Q: What chemical problem does this site pose for a binder?

A: The target is Hcp, the tube protein of a type VI secretion system from Burkholderiaceae. The site is mostly strands and loops, with nonpolar side chains lying among polar and charged ones. A helical minibinder of 83 residues has to fit this uneven surface while paying for the water it displaces. All structures and binding effects here are computed, and none is measured.

Q: These are the starting sequences.

Target: MADNGITIVLAGIEGENGEEKAALNVMNWNWGMSNYPQDRSDGGLSSGTAQVSGINFQKQFCKGSPIIMKYLTTGKHFSTGTLEMRKSTGKPTPEVFLKVDLTNVFVATYTTGSDGSTDEMVENVSLVFESMNVAYHPQKTPDGSLDAAIEFTYDRSTKKTGKE

Binder: GKEEVLELLERLLEKAAEAGFSEEALEAFRRLFEEIARAVYADGESFFRPEDVLETALAELRMQGYERDADELYRFFSRVLNQ

Each step makes one replacement in the reference, the best design so far. Is T56I affinity-enhancing, affinity-reducing or neutral?

A: Affinity-enhancing, by prediction. The binder's Thr56, in helix 3, hydrogen-bonds to the target's Arg156, whereas isoleucine packs against that residue. Arginine has a hydrocarbon stretch beneath its charged tip, and a larger nonpolar neighbor plausibly gains more there than the hydroxyl provided. The T56I design becomes the reference.

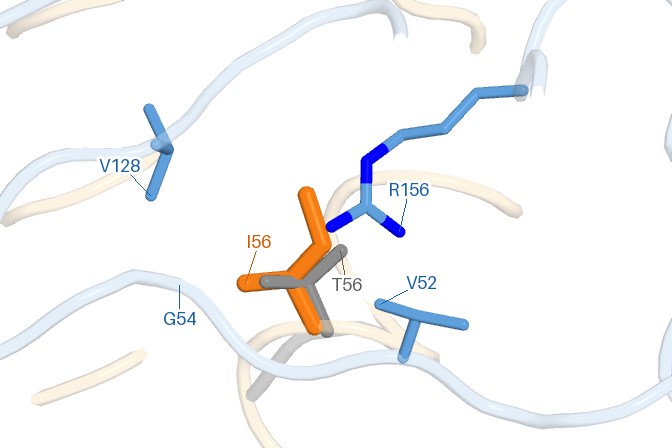
T56I is shown near the target's Val128 and Arg156, with the old side chain gray, the new one orange and target residues blue. Only one of the repeated predictions is pictured each time, with dashes for its possible hydrogen bonds; some don't hold up in repeat predictions, and the text doesn't count them.

Q: How does predicted affinity change with A59L?

A: It falls. The binder's Ala59, in helix 3, rests against the target's Ser53. Leucine keeps that contact and reaches the target's Met33, Gln51 and Val52, while the binder's Met63 also meets Ser53. Touching more need not mean fitting better, and leucine may crowd a spot sized for a methyl group. Alanine stays.

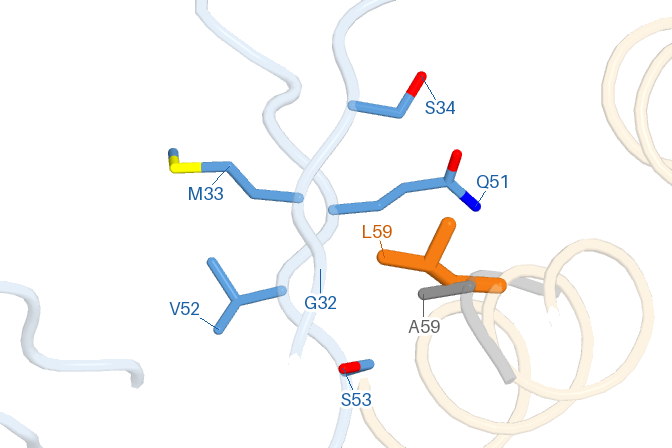
A59L is shown with the target's Met33, Gln51, Val52 and Ser53.

Q: Does F47P improve binding, or is it a liability?

A: Neither; it is predicted to be neutral. The binder's loop residue Phe47 lies against the target's His77, Asn104, Phe106 and Glu130, and proline keeps all but His77. Elsewhere, the binder's Ala39 and Ala59 gain packing on the target's Ala108 and Gln51, respectively, and its Tyr74 hydrogen-bonds to the target's Gln38. The aromatic ring seems dispensable, though these gains may mask a cost. The reference keeps phenylalanine.

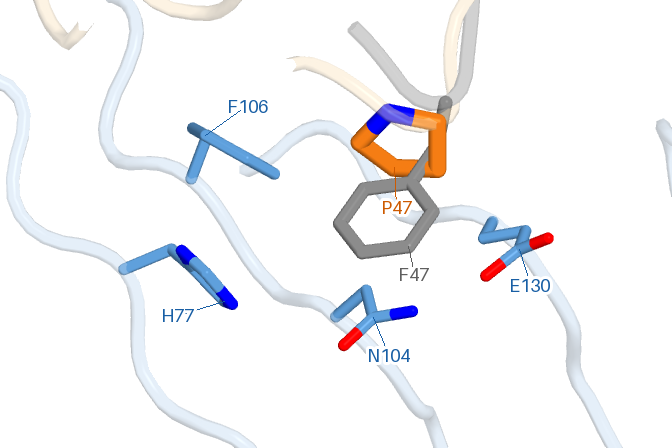
F47P is shown with the target's His77, Asn104, Phe106 and Glu130.

Q: How would you classify L81K?

A: Neutral in predicted affinity. The binder's Leu81, in helix 4, only grazes the target's Leu45, and lysine finds no lasting partner. The binder's Ala59 again picks up the target's Gln51. Little seems at stake at this edge, where a charge can probably stay in water. Leucine is retained.

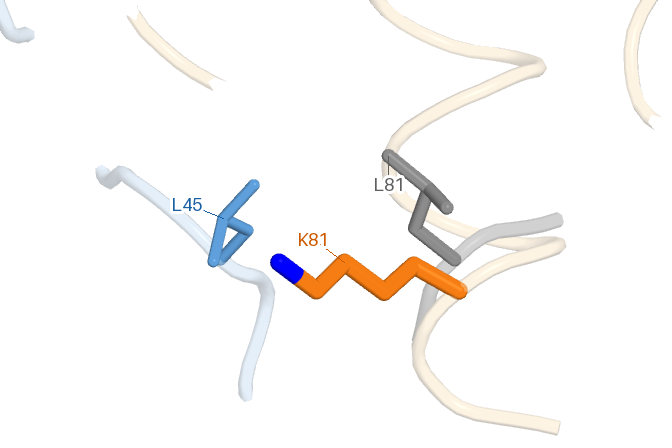
L81K is shown with the target's Leu45.

Q: What happens to predicted affinity with D43N?

A: It rises. The binder's Asp43, in a loop, has no persistent contact with the target, but asparagine hydrogen-bonds to the backbone of the target's Thr74 and Gly75. The binder's Ile56 also gains packing on the target's Val128. Asparagine is about the size of aspartate, but it is uncharged and can donate hydrogen bonds, which probably suits exposed backbone carbonyls. The reference now carries T56I+D43N.

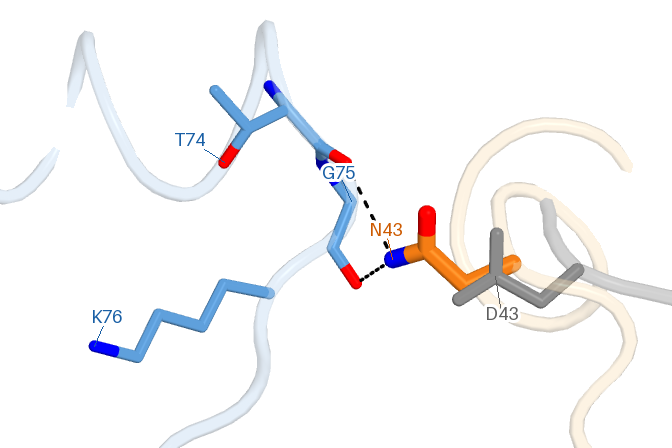
D43N is shown with the target's Thr74, Gly75 and Lys76.

Q: Is R62M a help to binding or a liability?

A: Neither, as modelled. The binder's Arg62, in helix 3, hydrogen-bonds to the target's Tyr36, while methionine instead lies against the target's Met33 and Ser34. The binder's Asp71 also loses its hydrogen bond to Tyr36. New packing may offset the lost polar contacts, or those contacts may be worth little. Arginine stays.

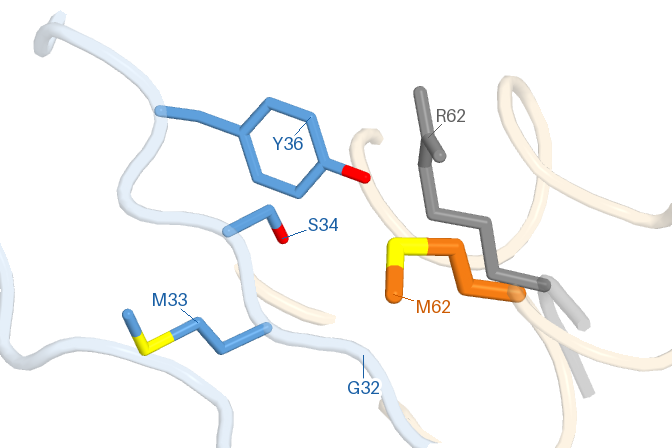
R62M is shown with the target's Met33, Ser34 and Tyr36.

Q: Does N82D count as affinity-enhancing, affinity-reducing or neutral?

A: Neutral, by prediction. The binder's Asn82, in helix 4, only brushes the target's Asp42, and aspartate holds no contact. The binder's Phe48 also parts from the target's Glu130. Two aspartates could repel each other, but this end of the helix seems too loosely engaged for that to matter. The reference is unchanged.

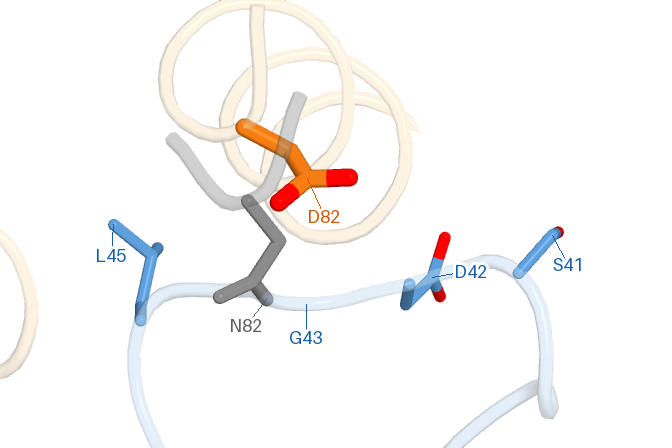
N82D is shown with the target's Ser41, Asp42, Gly43 and Leu45.

Q: Describe the change in predicted affinity from R49K.

A: It holds steady. The binder's loop residue Arg49 leans on the target's Lys160, and the shorter lysine lets go. Both versions put a positive charge near another, so the original contact plausibly contributes little. Arginine is kept.

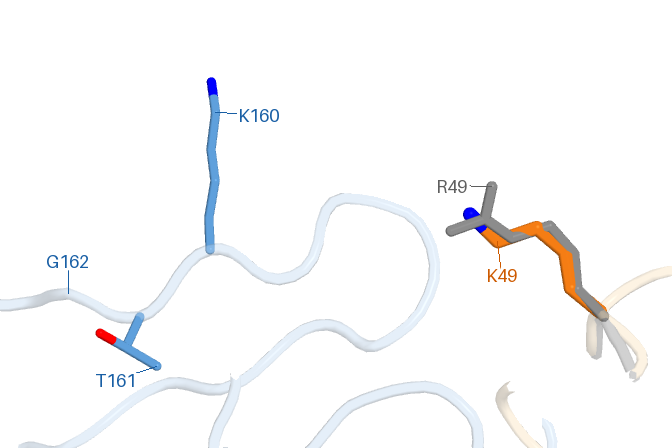
R49K is shown with the target's Lys160, Thr161 and Gly162.

Q: Does E51D help binding or hurt it?

A: Neither; the computed effect is neutral. The binder's Glu51, in helix 3, makes only glancing contact with the target's Lys160. Aspartate keeps the charge on a shorter arm and loses that touch. There is no established salt bridge to break, which may explain the indifference. Glutamate stays.

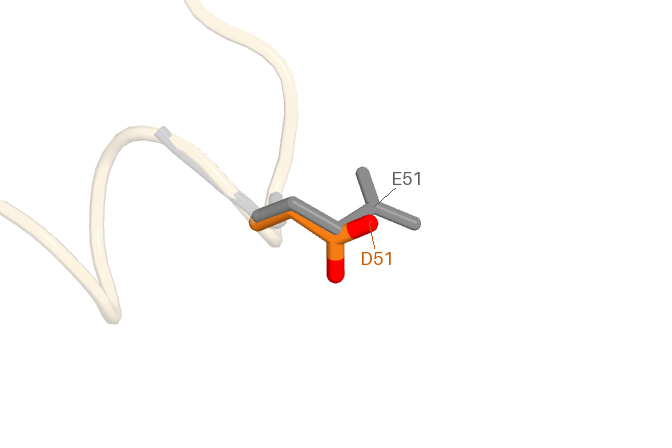
E51D is shown with no target residue close enough to be drawn.

Q: How would you classify A59L, now that the reference includes Asn43?

A: Affinity-reducing in the prediction, as before. Leucine again extends from the target's Ser53 to its Met33, Gln51 and Val52. This time the binder's Tyr74 loses its packing on Gln51, and the binder's Phe48 leaves the target's Glu130. A setback in both backgrounds supports the inference that room here is limited. Alanine remains.

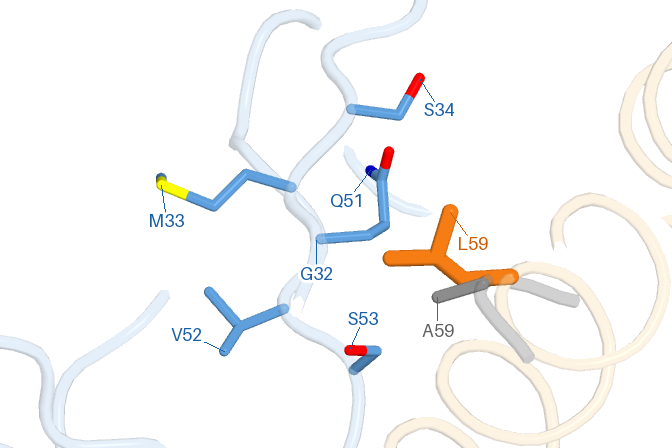
A59L is shown with the target's Gly32, Met33, Ser34, Gln51, Val52 and Ser53.

Q: Which way does predicted affinity go with I56V?

A: It falls. The binder's Ile56 spans the target's Val128 and Arg156, while valine, a carbon shorter, reaches only Arg156. The binder's Tyr74 gains a hydrogen bond to the backbone of the target's Leu45, but its Phe48 and Asp71 lose their respective contacts with the target's Glu130 and Tyr36. Valine is shaped much like the original threonine, which suggests that isoleucine's advantage involves size as well as nonpolar character. Isoleucine stays.

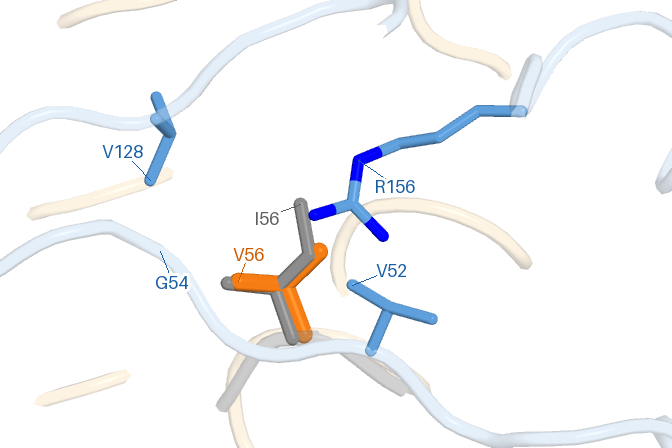
I56V is shown with the target's Val52, Gly54, Val128 and Arg156.

Q: Is L81I an improvement or a liability?

A: Neither, by prediction. Isoleucine gives up the faint contact between the binder's Leu81 and the target's Leu45, and the binder's Phe48 again leaves the target's Glu130. With both lysine and isoleucine tolerated, this position appears peripheral. The reference keeps leucine.

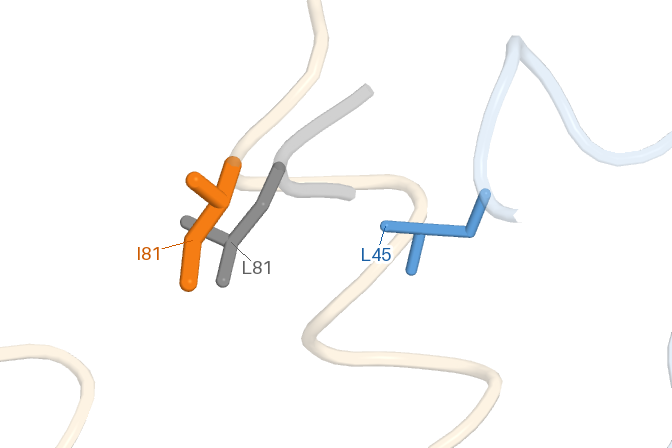
L81I is shown with the target's Leu45.

Q: Is R62K affinity-enhancing, affinity-reducing or neutral?

A: Neutral, as computed. Lysine keeps the charge of the binder's Arg62 but loses its hydrogen bond to the target's Tyr36, merely skimming that residue and Ser34. The binder's Phe48 and Ile56 also slip from the target's Glu130 and Val128, respectively. Taken with methionine, this suggests that the hydrogen bond is optional. It also cautions against crediting isoleucine's advantage to the Val128 contact alone. Arginine stays.

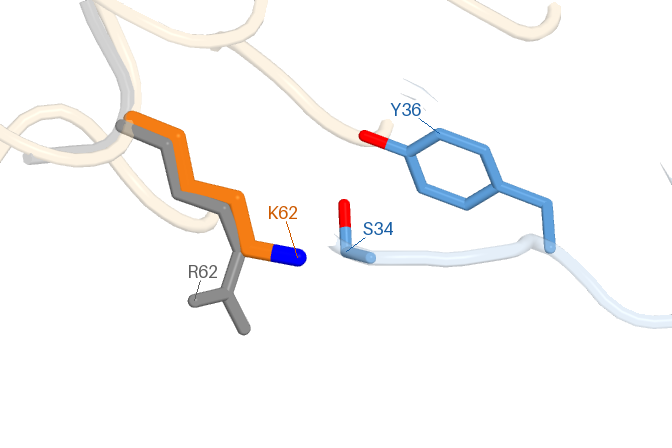
R62K is shown with the target's Ser34 and Tyr36.

Q: How does predicted affinity respond to E55P?

A: It falls sharply. The binder's Glu55, in helix 3, forms a salt bridge with the target's Lys160, whereas proline only packs against the target's Gln51. The binder's Phe48 loses the target's Glu130 as well. Proline removes the charge and, lacking a backbone NH, can also distort a helix. Either could be responsible, and this step cannot separate them. Glutamate is retained.

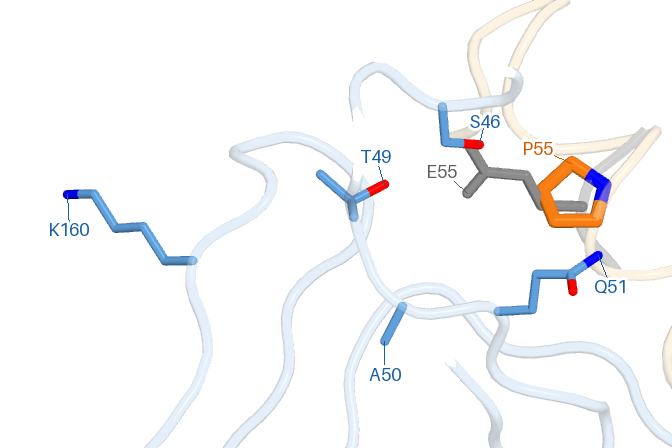
E55P is shown with the target's Ser46, Thr49, Ala50, Gln51 and Lys160.

Q: Does I56R improve binding, or is it a liability?

A: It is a large predicted liability. The binder's Ile56 nestles against the target's Val128 and Arg156, but with arginine the complex has no reliable modelled arrangement, so new contacts cannot be described. A long, positive side chain beside Arg156 plausibly brings both crowding and repulsion. Isoleucine stays.

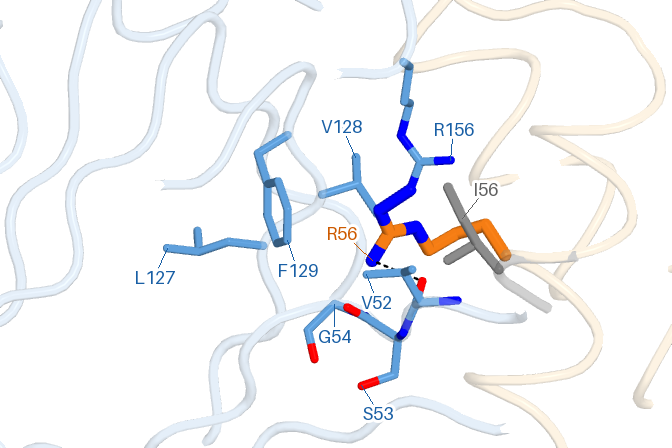
I56R is shown with the target's Val52, Ser53, Gly54, Val128, Phe129 and Arg156.

Q: Which design is best overall?

A: It is T56I+D43N, whose predicted binding is far better than that of the starting design and whose interface is modelled with confidence. Each replacement improves the prediction in its own step.

Final binder: GKEEVLELLERLLEKAAEAGFSEEALEAFRRLFEEIARAVYANGESFFRPEDVLEIALAELRMQGYERDADELYRFFSRVLNQ

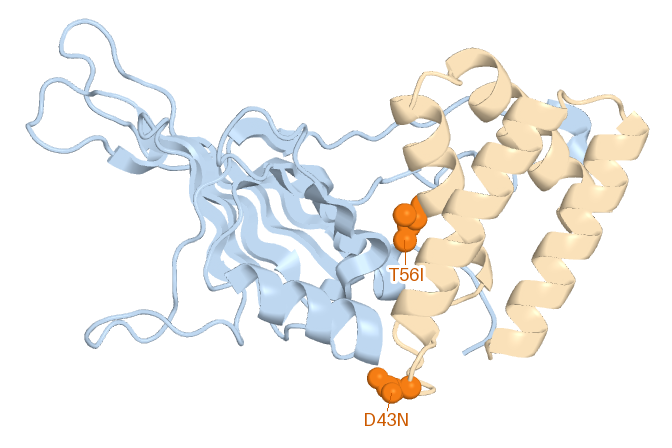
The whole final complex is shown with the target pale blue, the binder pale orange and the side chains changed by T56I+D43N as orange spheres.

Q: What does this target want from a binder?

A: The predictions favor isoleucine at binder position 56, nonpolar and long enough to lie against the target's Val128 and Arg156, and a neutral amide at 43 for the backbone of the target's Thr74 and Gly75. They also favor keeping a small side chain at 59 and glutamate at 55, opposite the target's Lys160.

Around these, the binder's Ile36, Val40 and Phe48 cover the target's Val128 and Phe106, and its Met63 and Tyr74 add packing. Its Arg38 and Glu60 bond to target backbone, and its Asp71 to the target's Tyr36. None of these is varied, so their individual importance is untested.

Binder positions 47, 49, 51, 62, 81 and 82 tolerate the replacements tried, without gain. The predictions argue against leucine at 59, valine or a return to threonine at 56, and most strongly against proline at 55 and arginine at 56.